Scientist: The surface this nanobody covers is mostly a run of β-strands on an Ig-like domain of human Obscurin-like protein 1, mixing hydrophobic and charged side chains.

The target sequence is: PVHILSPQDRVSLTFTTSERVVLTCELSRVDFPATWYKDGQKVEESELLVVKMDGRKHRLILPEAKVQDSGEFECRTEGVSAFFGVT

The starting nanobody is: QVQLVESGGGLVQPGGSLRLSCAASGSITDDNAHGWYRQAPGKQRELVAHIFGYDQTYYADSVKGRFTISRDNAKNTVYLQMNSLKPEDTAVYYCNEEKVYRTGGAYRFRPEENSWGQGTQVTVSS

Computed backbone of the complex, before any changes:
Amino acid sequence: PVHILSPQDRVSLTFTTSERVVLTCELSRVDFPATWYKDGQKVEESELLVVKMDGRKHRLILPEAKVQDSGEFECRTEGVSAFFGVT
Amino acid sequence: QVQLVESGGGLVQPGGSLRLSCAASGSITDDNAHGWYRQAPGKQRELVAHIFGYDQTYYADSVKGRFTISRDNAKNTVYLQMNSLKPEDTAVYYCNEEKVYRTGGAYRFRPEENSWGQGTQVTVSS
Repeated sequence: PVHILSPQDRVSLTFTTSERVVLTCELSRVDFPATWYKDGQKVEESELLVVKMDGRKHRLILPEAKVQDSGEFECRTEGVSAFFGVT
Repeated sequence: QVQLVESGGGLVQPGGSLRLSCAASGSITDDNAHGWYRQAPGKQRELVAHIFGYDQTYYADSVKGRFTISRDNAKNTVYLQMNSLKPEDTAVYYCNEEKVYRTGGAYRFRPEENSWGQGTQVTVSS
């Protein structure tokens, strides 16, 4: 079974506009699928929101964070999730 | 304050390769992130490649599969290997170093706290 190695607890972060923000979720298995959600809705990739998988790590990247990027982000996989509060 | 010096630029034919180097005056650690940016005449500076830690890399879509960023912490040097060069890659290439702010699995990078080199010219022309 897959586990989330990091983070173990909900992460809270406060950003300043124009910062680049990276959320990282590391799973116990290499190349195992995961899906990112914002406020309960599956995220859609764009020039301003990029998702990447690199081995065990799943990243959500906000290249130039803005106020509308605030929200509750979730990295979800097979019955387990990691949560990031972004404000 | 870290000083960064780029080298390795020059004139190359389309399809050729160059390796850029960025020598840092201070120690490079996992707490630093580095990037290569480029700016062509009349265009905005754009991110080409970024590296944080050992295995956290990012590439612009326009260079994926052709460019590789790497670091040699023992030599305090960041590299950009550029293969299959195209005329569109012509630009001044800048190296930067940025401080990473961490909260658990989240990272923030502030552009105003970056250190920048003076740049190296890459020209791809027949």

How do they meet?

Colleague: The binder's CDR3 pairs backbone to backbone with target R20, V22 and T24, while CDR2 lies near target D54 and R59. Numbering is sequential along each chain, not an antibody scheme. All structures here are computational predictions, and every outcome is computed from their interfaces, not measured.

Scientist: What does the binder replacement F109->Y do in CDR3?

Colleague: It gives a predicted gain and becomes the running best. Tyrosine keeps phenylalanine's backbone hydrogen bond and packing with target R20, and also reaches V22. Elsewhere, binder D31 gains salt bridges to target K57 and R59, so the benefit may extend beyond the ring.

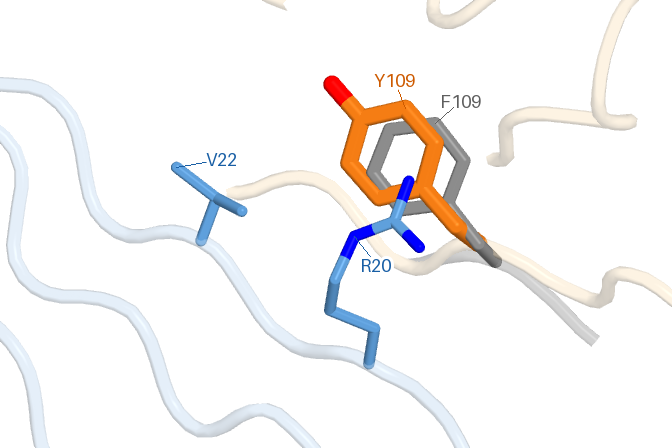
F109->Y beside target R20 and V22, with the old side chain gray, the new one orange and target residues blue. Only one of the repeated predictions is pictured each time, with dashes for its possible hydrogen bonds; only those that persist from model to model count as bonds in the text.

Scientist: And Y101->R, also in CDR3?

Colleague: That is predicted to bind worse. Neither side chain touches the target steadily, so the contacts don't explain it.

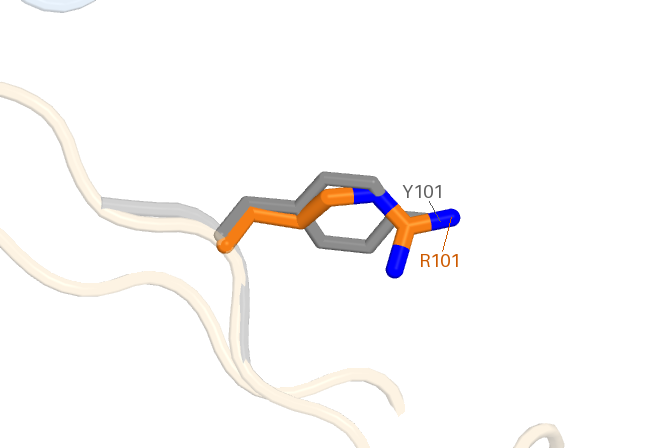
Y101->R, with no target residue close enough to draw.

Scientist: What about Y54->D in CDR2?

Colleague: A large predicted loss. The tyrosine rests against target D54 and hydrogen-bonds to it through the backbone. Aspartate instead forms salt bridges with target K57 and R59, while binder D31 loses its own. The new acid may simply displace an existing partner.

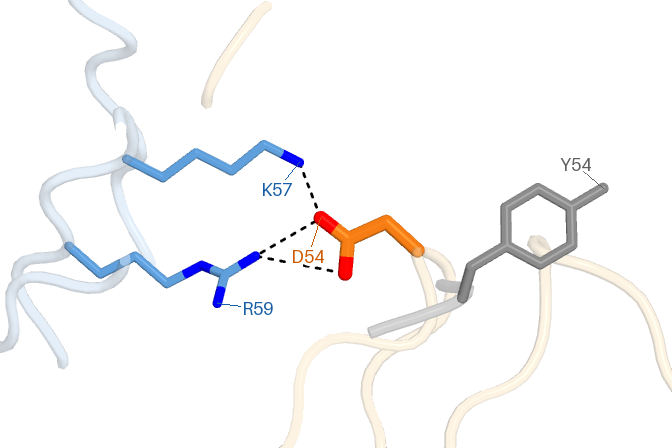
Y54->D with target K57 and R59, the old binder laid onto the new pose.

Scientist: Suppose Y101->R/Y107->D come together in CDR3?

Colleague: The pair is predicted to be deleterious. Position 101 still makes no steady contact, and 107 keeps its backbone bond to target V22. Binder D31 loses its salt bridges, and binder D61 approaches the like-charged target E47. Y101->R loses on its own, so this step says little about 107.

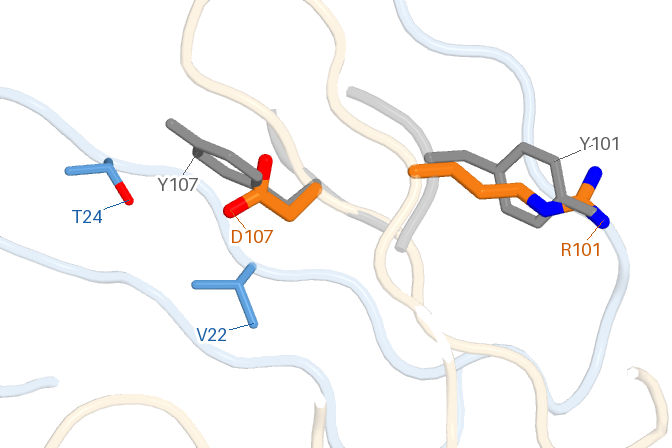
Y101->R/Y107->D, with target V22 and T24.

Scientist: How does Y54->S/R110->P fare, across CDR2 and CDR3?

Colleague: It is a better predicted binder and the new running best. Serine keeps the backbone bond to target D54 and trades ring packing for a further hydrogen bond, as suits a hydroxyl beside an acid. Proline gives up arginine's salt bridge to target E19 but still leans against it, now joined by binder P111. This step alone can't divide the credit.

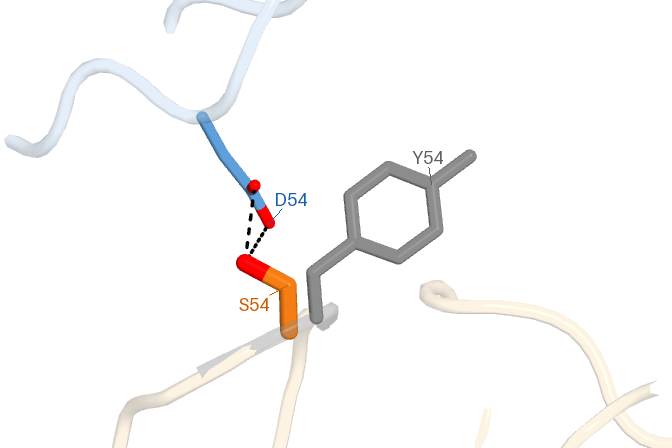
Y54->S beside target D54.

Scientist: Next is F52->Q/A106->L, again in CDR2 and CDR3.

Colleague: That is predicted to bind far worse, and the model cannot place it reliably. Beforehand, binder F52 lies against target V22, R59 and I61, and A106 against L13. Glutamine may be too polar for its patch, or leucine too bulky, but the effects can't be separated.

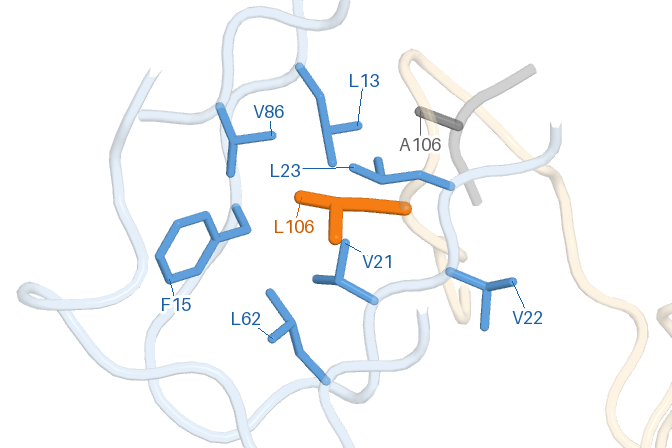
A106->L laid onto the earlier pose, among target residues including L13, F15, V21 and L23.

Scientist: Does Y101->R behave differently on this running best?

Colleague: It is again a predicted loss. The position still has no steady partner, but binder Y107, R108 and P110 lose packing against target T24, F15 and E19 respectively. That suggests an indirect effect on the loop's shape.

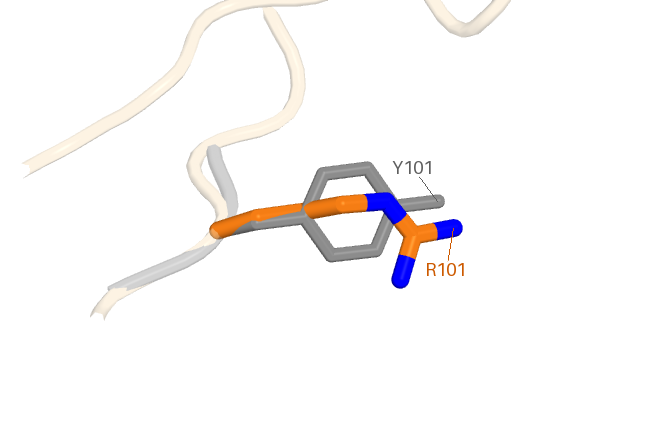
Y101->R, with no target residue within drawing range.

Scientist: And Y107->D by itself?

Colleague: A much poorer predicted binder. The backbone bond to target V22 survives, but the ring's contact with T24 goes, as does binder D31's salt bridge to target K57. A small, charged side chain probably covers this strand poorly.

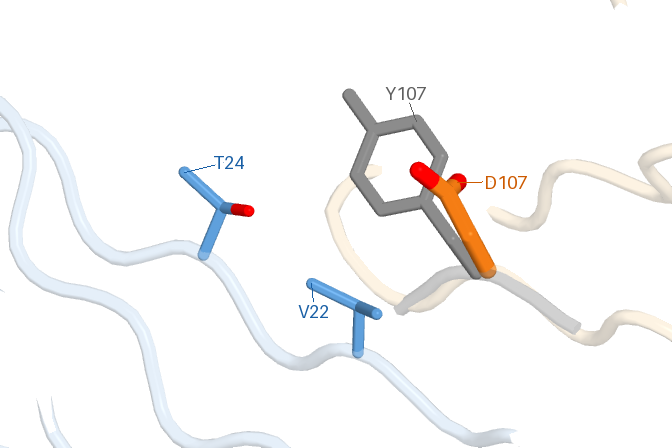
Y107->D beside target V22 and T24.

Scientist: What if P110->R restores the arginine?

Colleague: The predicted loss is large. Proline sits against target E19, whereas the arginine variant has no dependable pose. With S54 present, then, proline matters, perhaps because it stiffens CDR3.

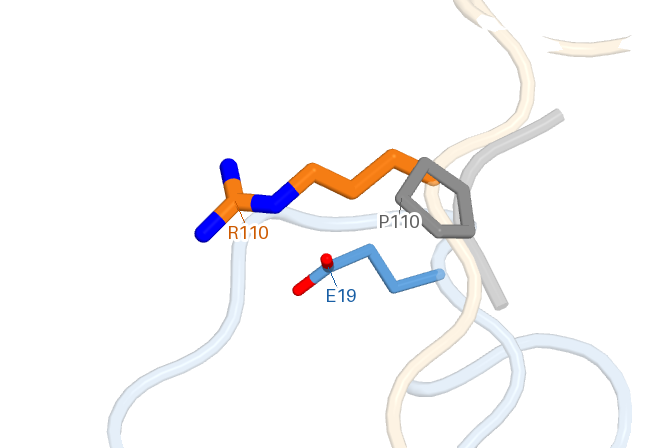
P110->R beside target E19.

Scientist: Further along CDR3, what about E112->N?

Colleague: It is predicted to be beneficial and joins the running best. Neither residue contacts the target steadily, so the reason is unclear. Removing a negative charge from a loop that passes target E19 is one possibility.

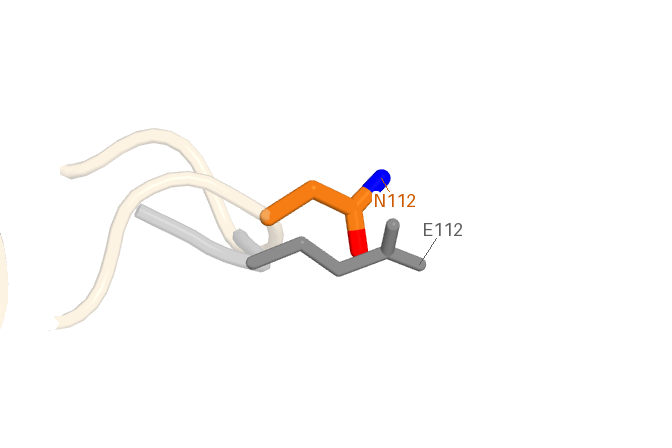
E112->N, with no target residue near enough to show.

Scientist: What does E98->R do at the base of CDR3?

Colleague: It is predicted to be strongly deleterious. Glutamate forms a salt bridge with target R20, and with arginine the binder's placement becomes uncertain. The reversal presumably turns attraction into repulsion.

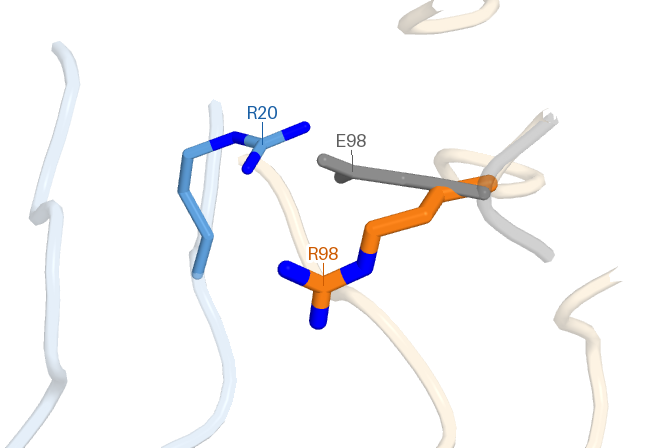
E98->R laid onto the earlier pose, beside target R20.

Scientist: How about Y107->D with N112 in place?

Colleague: It is predicted to bind much worse here too. Aspartate keeps the backbone bond to target V22 but loses T24, while binder D30 and D31 lose bonds to target R59 and K57. Backbone pairing alone seems insufficient.

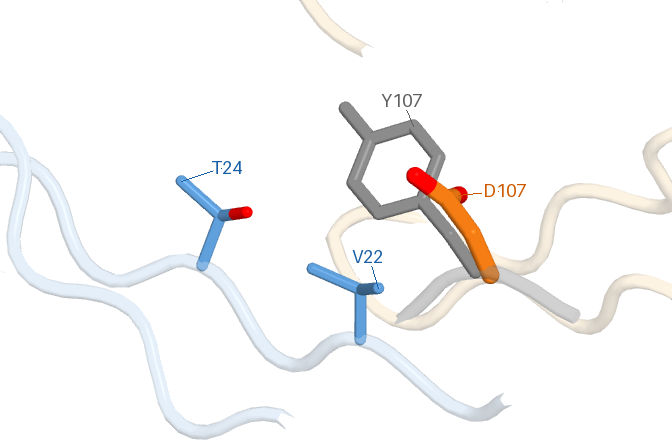
Y107->D, with target V22 and T24.

Scientist: And P110->R in this background?

Colleague: A large predicted loss. Arginine keeps proline's contact with target E19 and adds a salt bridge, but the pose shifts, and binder D30 and D31 lose bonds to target R59 and K57. An attractive local pairing can apparently cost more across the interface than it earns.

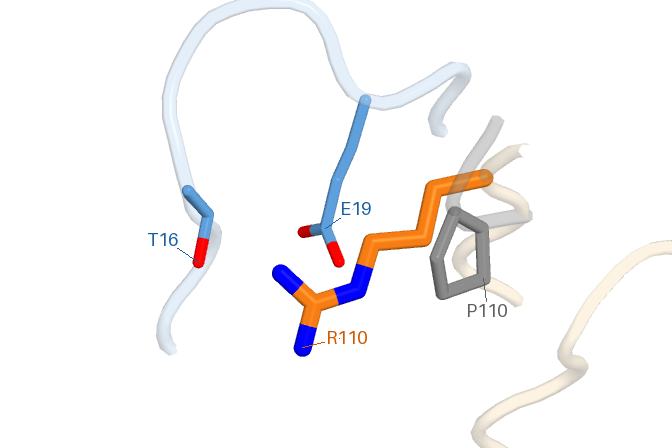
P110->R near target T16 and E19.

Scientist: What happens with the reversion Y109->F?

Colleague: That makes a poorer predicted binder. Both rings touch target R20 and V22 and keep the backbone bond, though binder D30 loses its bond to target R59. Tyrosine is favored in both directions, but no direct hydroxyl contact explains why.

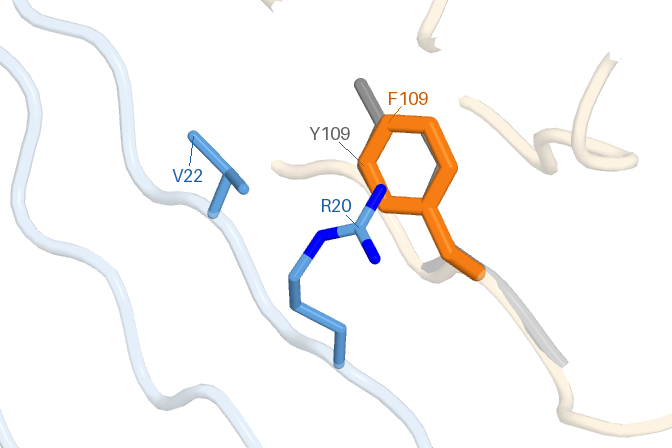
Y109->F beside target R20 and V22.

Scientist: What about F52->W in CDR2?

Colleague: It is predicted to bind far worse. Phenylalanine spans target V22 and R59; tryptophan keeps R59 but swaps V22 for I61. Binder D30 and D31 lose their bonds to the target's K57 and R59 patch, suggesting that the larger ring disturbs the fit nearby.

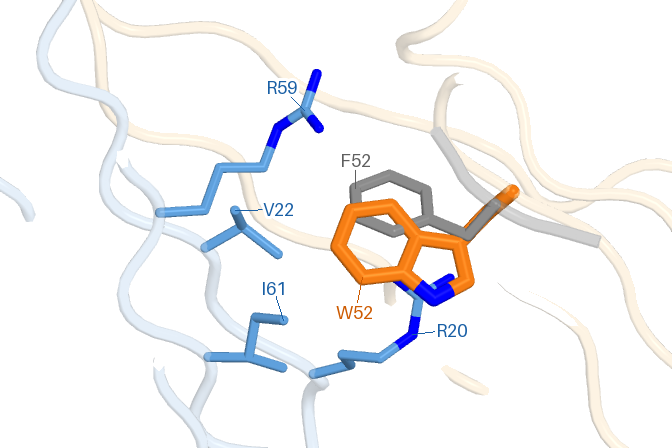
F52->W among target R20, V22, R59 and I61.

Scientist: And R108->I in CDR3?

Colleague: The result is a large predicted loss, with no trustworthy placement. Arginine lies along target L13 and F15 and forms a salt bridge with E19. Isoleucine is hydrophobic, but probably lacks the reach and charge to serve both roles.

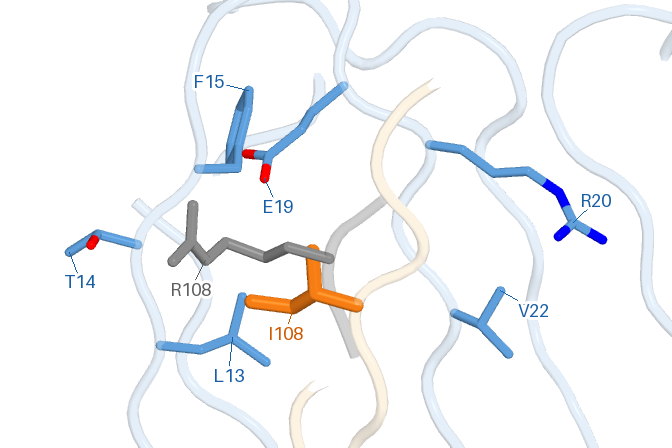
R108->I among target residues including L13, F15 and E19.

Scientist: In CDR1, how does D31->F fare?

Colleague: It is predicted to be deleterious. Salt bridges to target K57 and R59 give way to ring contacts with T24 and K57. Binder D30 takes over the bridges but loses its backbone bond to R59, so the compensation seems incomplete.

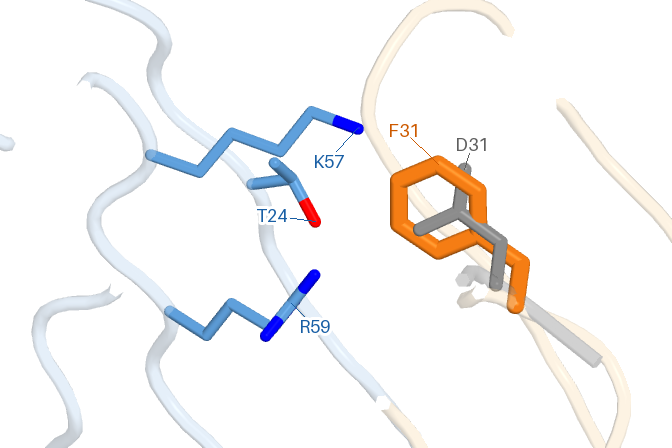
D31->F near target T24, K57 and R59.

Scientist: What about G105->T/Y107->D in CDR3?

Colleague: Together they make a far poorer predicted binder. Threonine keeps glycine's backbone bond to target T24 and adds contact with S6 and P7. Aspartate again loses T24, and binder D31's salt bridges disappear. Y107->D alone is already a large predicted loss, so threonine's own effect is unresolved.

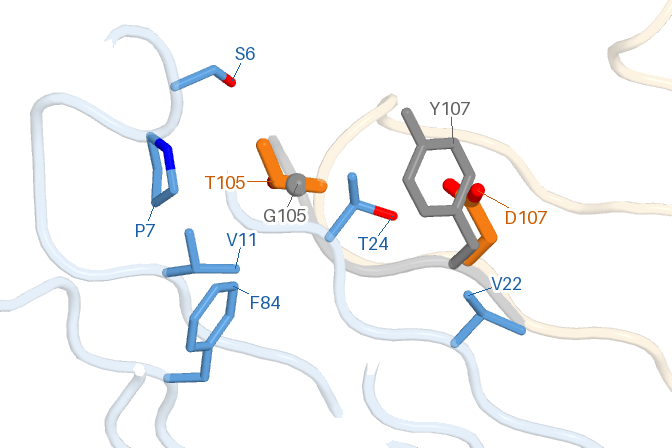
G105->T/Y107->D among target residues including S6, P7, V22 and T24.

Scientist: Which design comes out best overall?

Colleague: The one carrying Y54->S/F109->Y/R110->P/E112->N. It is predicted to bind far better than the start, with a confidently modelled interface.

Its sequence is: QVQLVESGGGLVQPGGSLRLSCAASGSITDDNAHGWYRQAPGKQRELVAHIFGSDQTYYADSVKGRFTISRDNAKNTVYLQMNSLKPEDTAVYYCNEEKVYRTGGAYRYPPNENSWGQGTQVTVSS

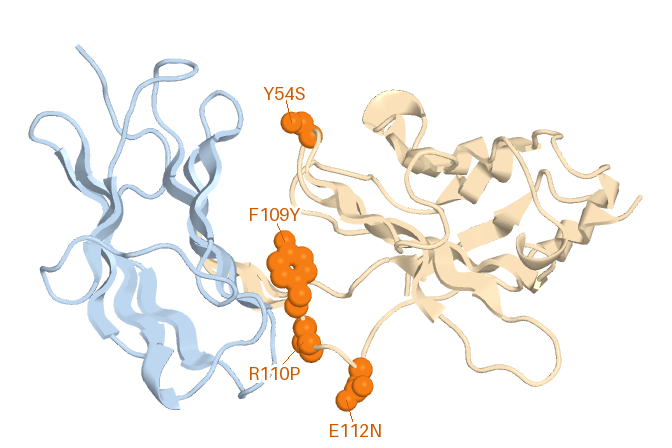
The final complex, with the target pale blue, the binder pale orange and side chains that differ from the start as orange spheres.

Scientist: So what does this target want from a binder?

Colleague: The predictions favor a CDR3 whose positions 105, 107 and 109 pair through the backbone with target T24, V22 and R20, with tyrosines at 107 and 109 covering that strand. They favor a long, positive side chain at binder 108 for target L13, F15 and E19, and acids at 98 for target R20 and at 31 for target K57 and R59. Phenylalanine suits binder 52, and proline suits 110, in a design with serine at 54. Away from steady contact, tyrosine at 101 and asparagine at 112 are preferred.

They disfavor aspartate at binder 54 or 107, arginine at 98, 101 or 110, tryptophan at 52, and hydrophobic replacements for D31 or R108. Above all, they warn against adding a salt bridge that displaces existing contacts or shifts the pose.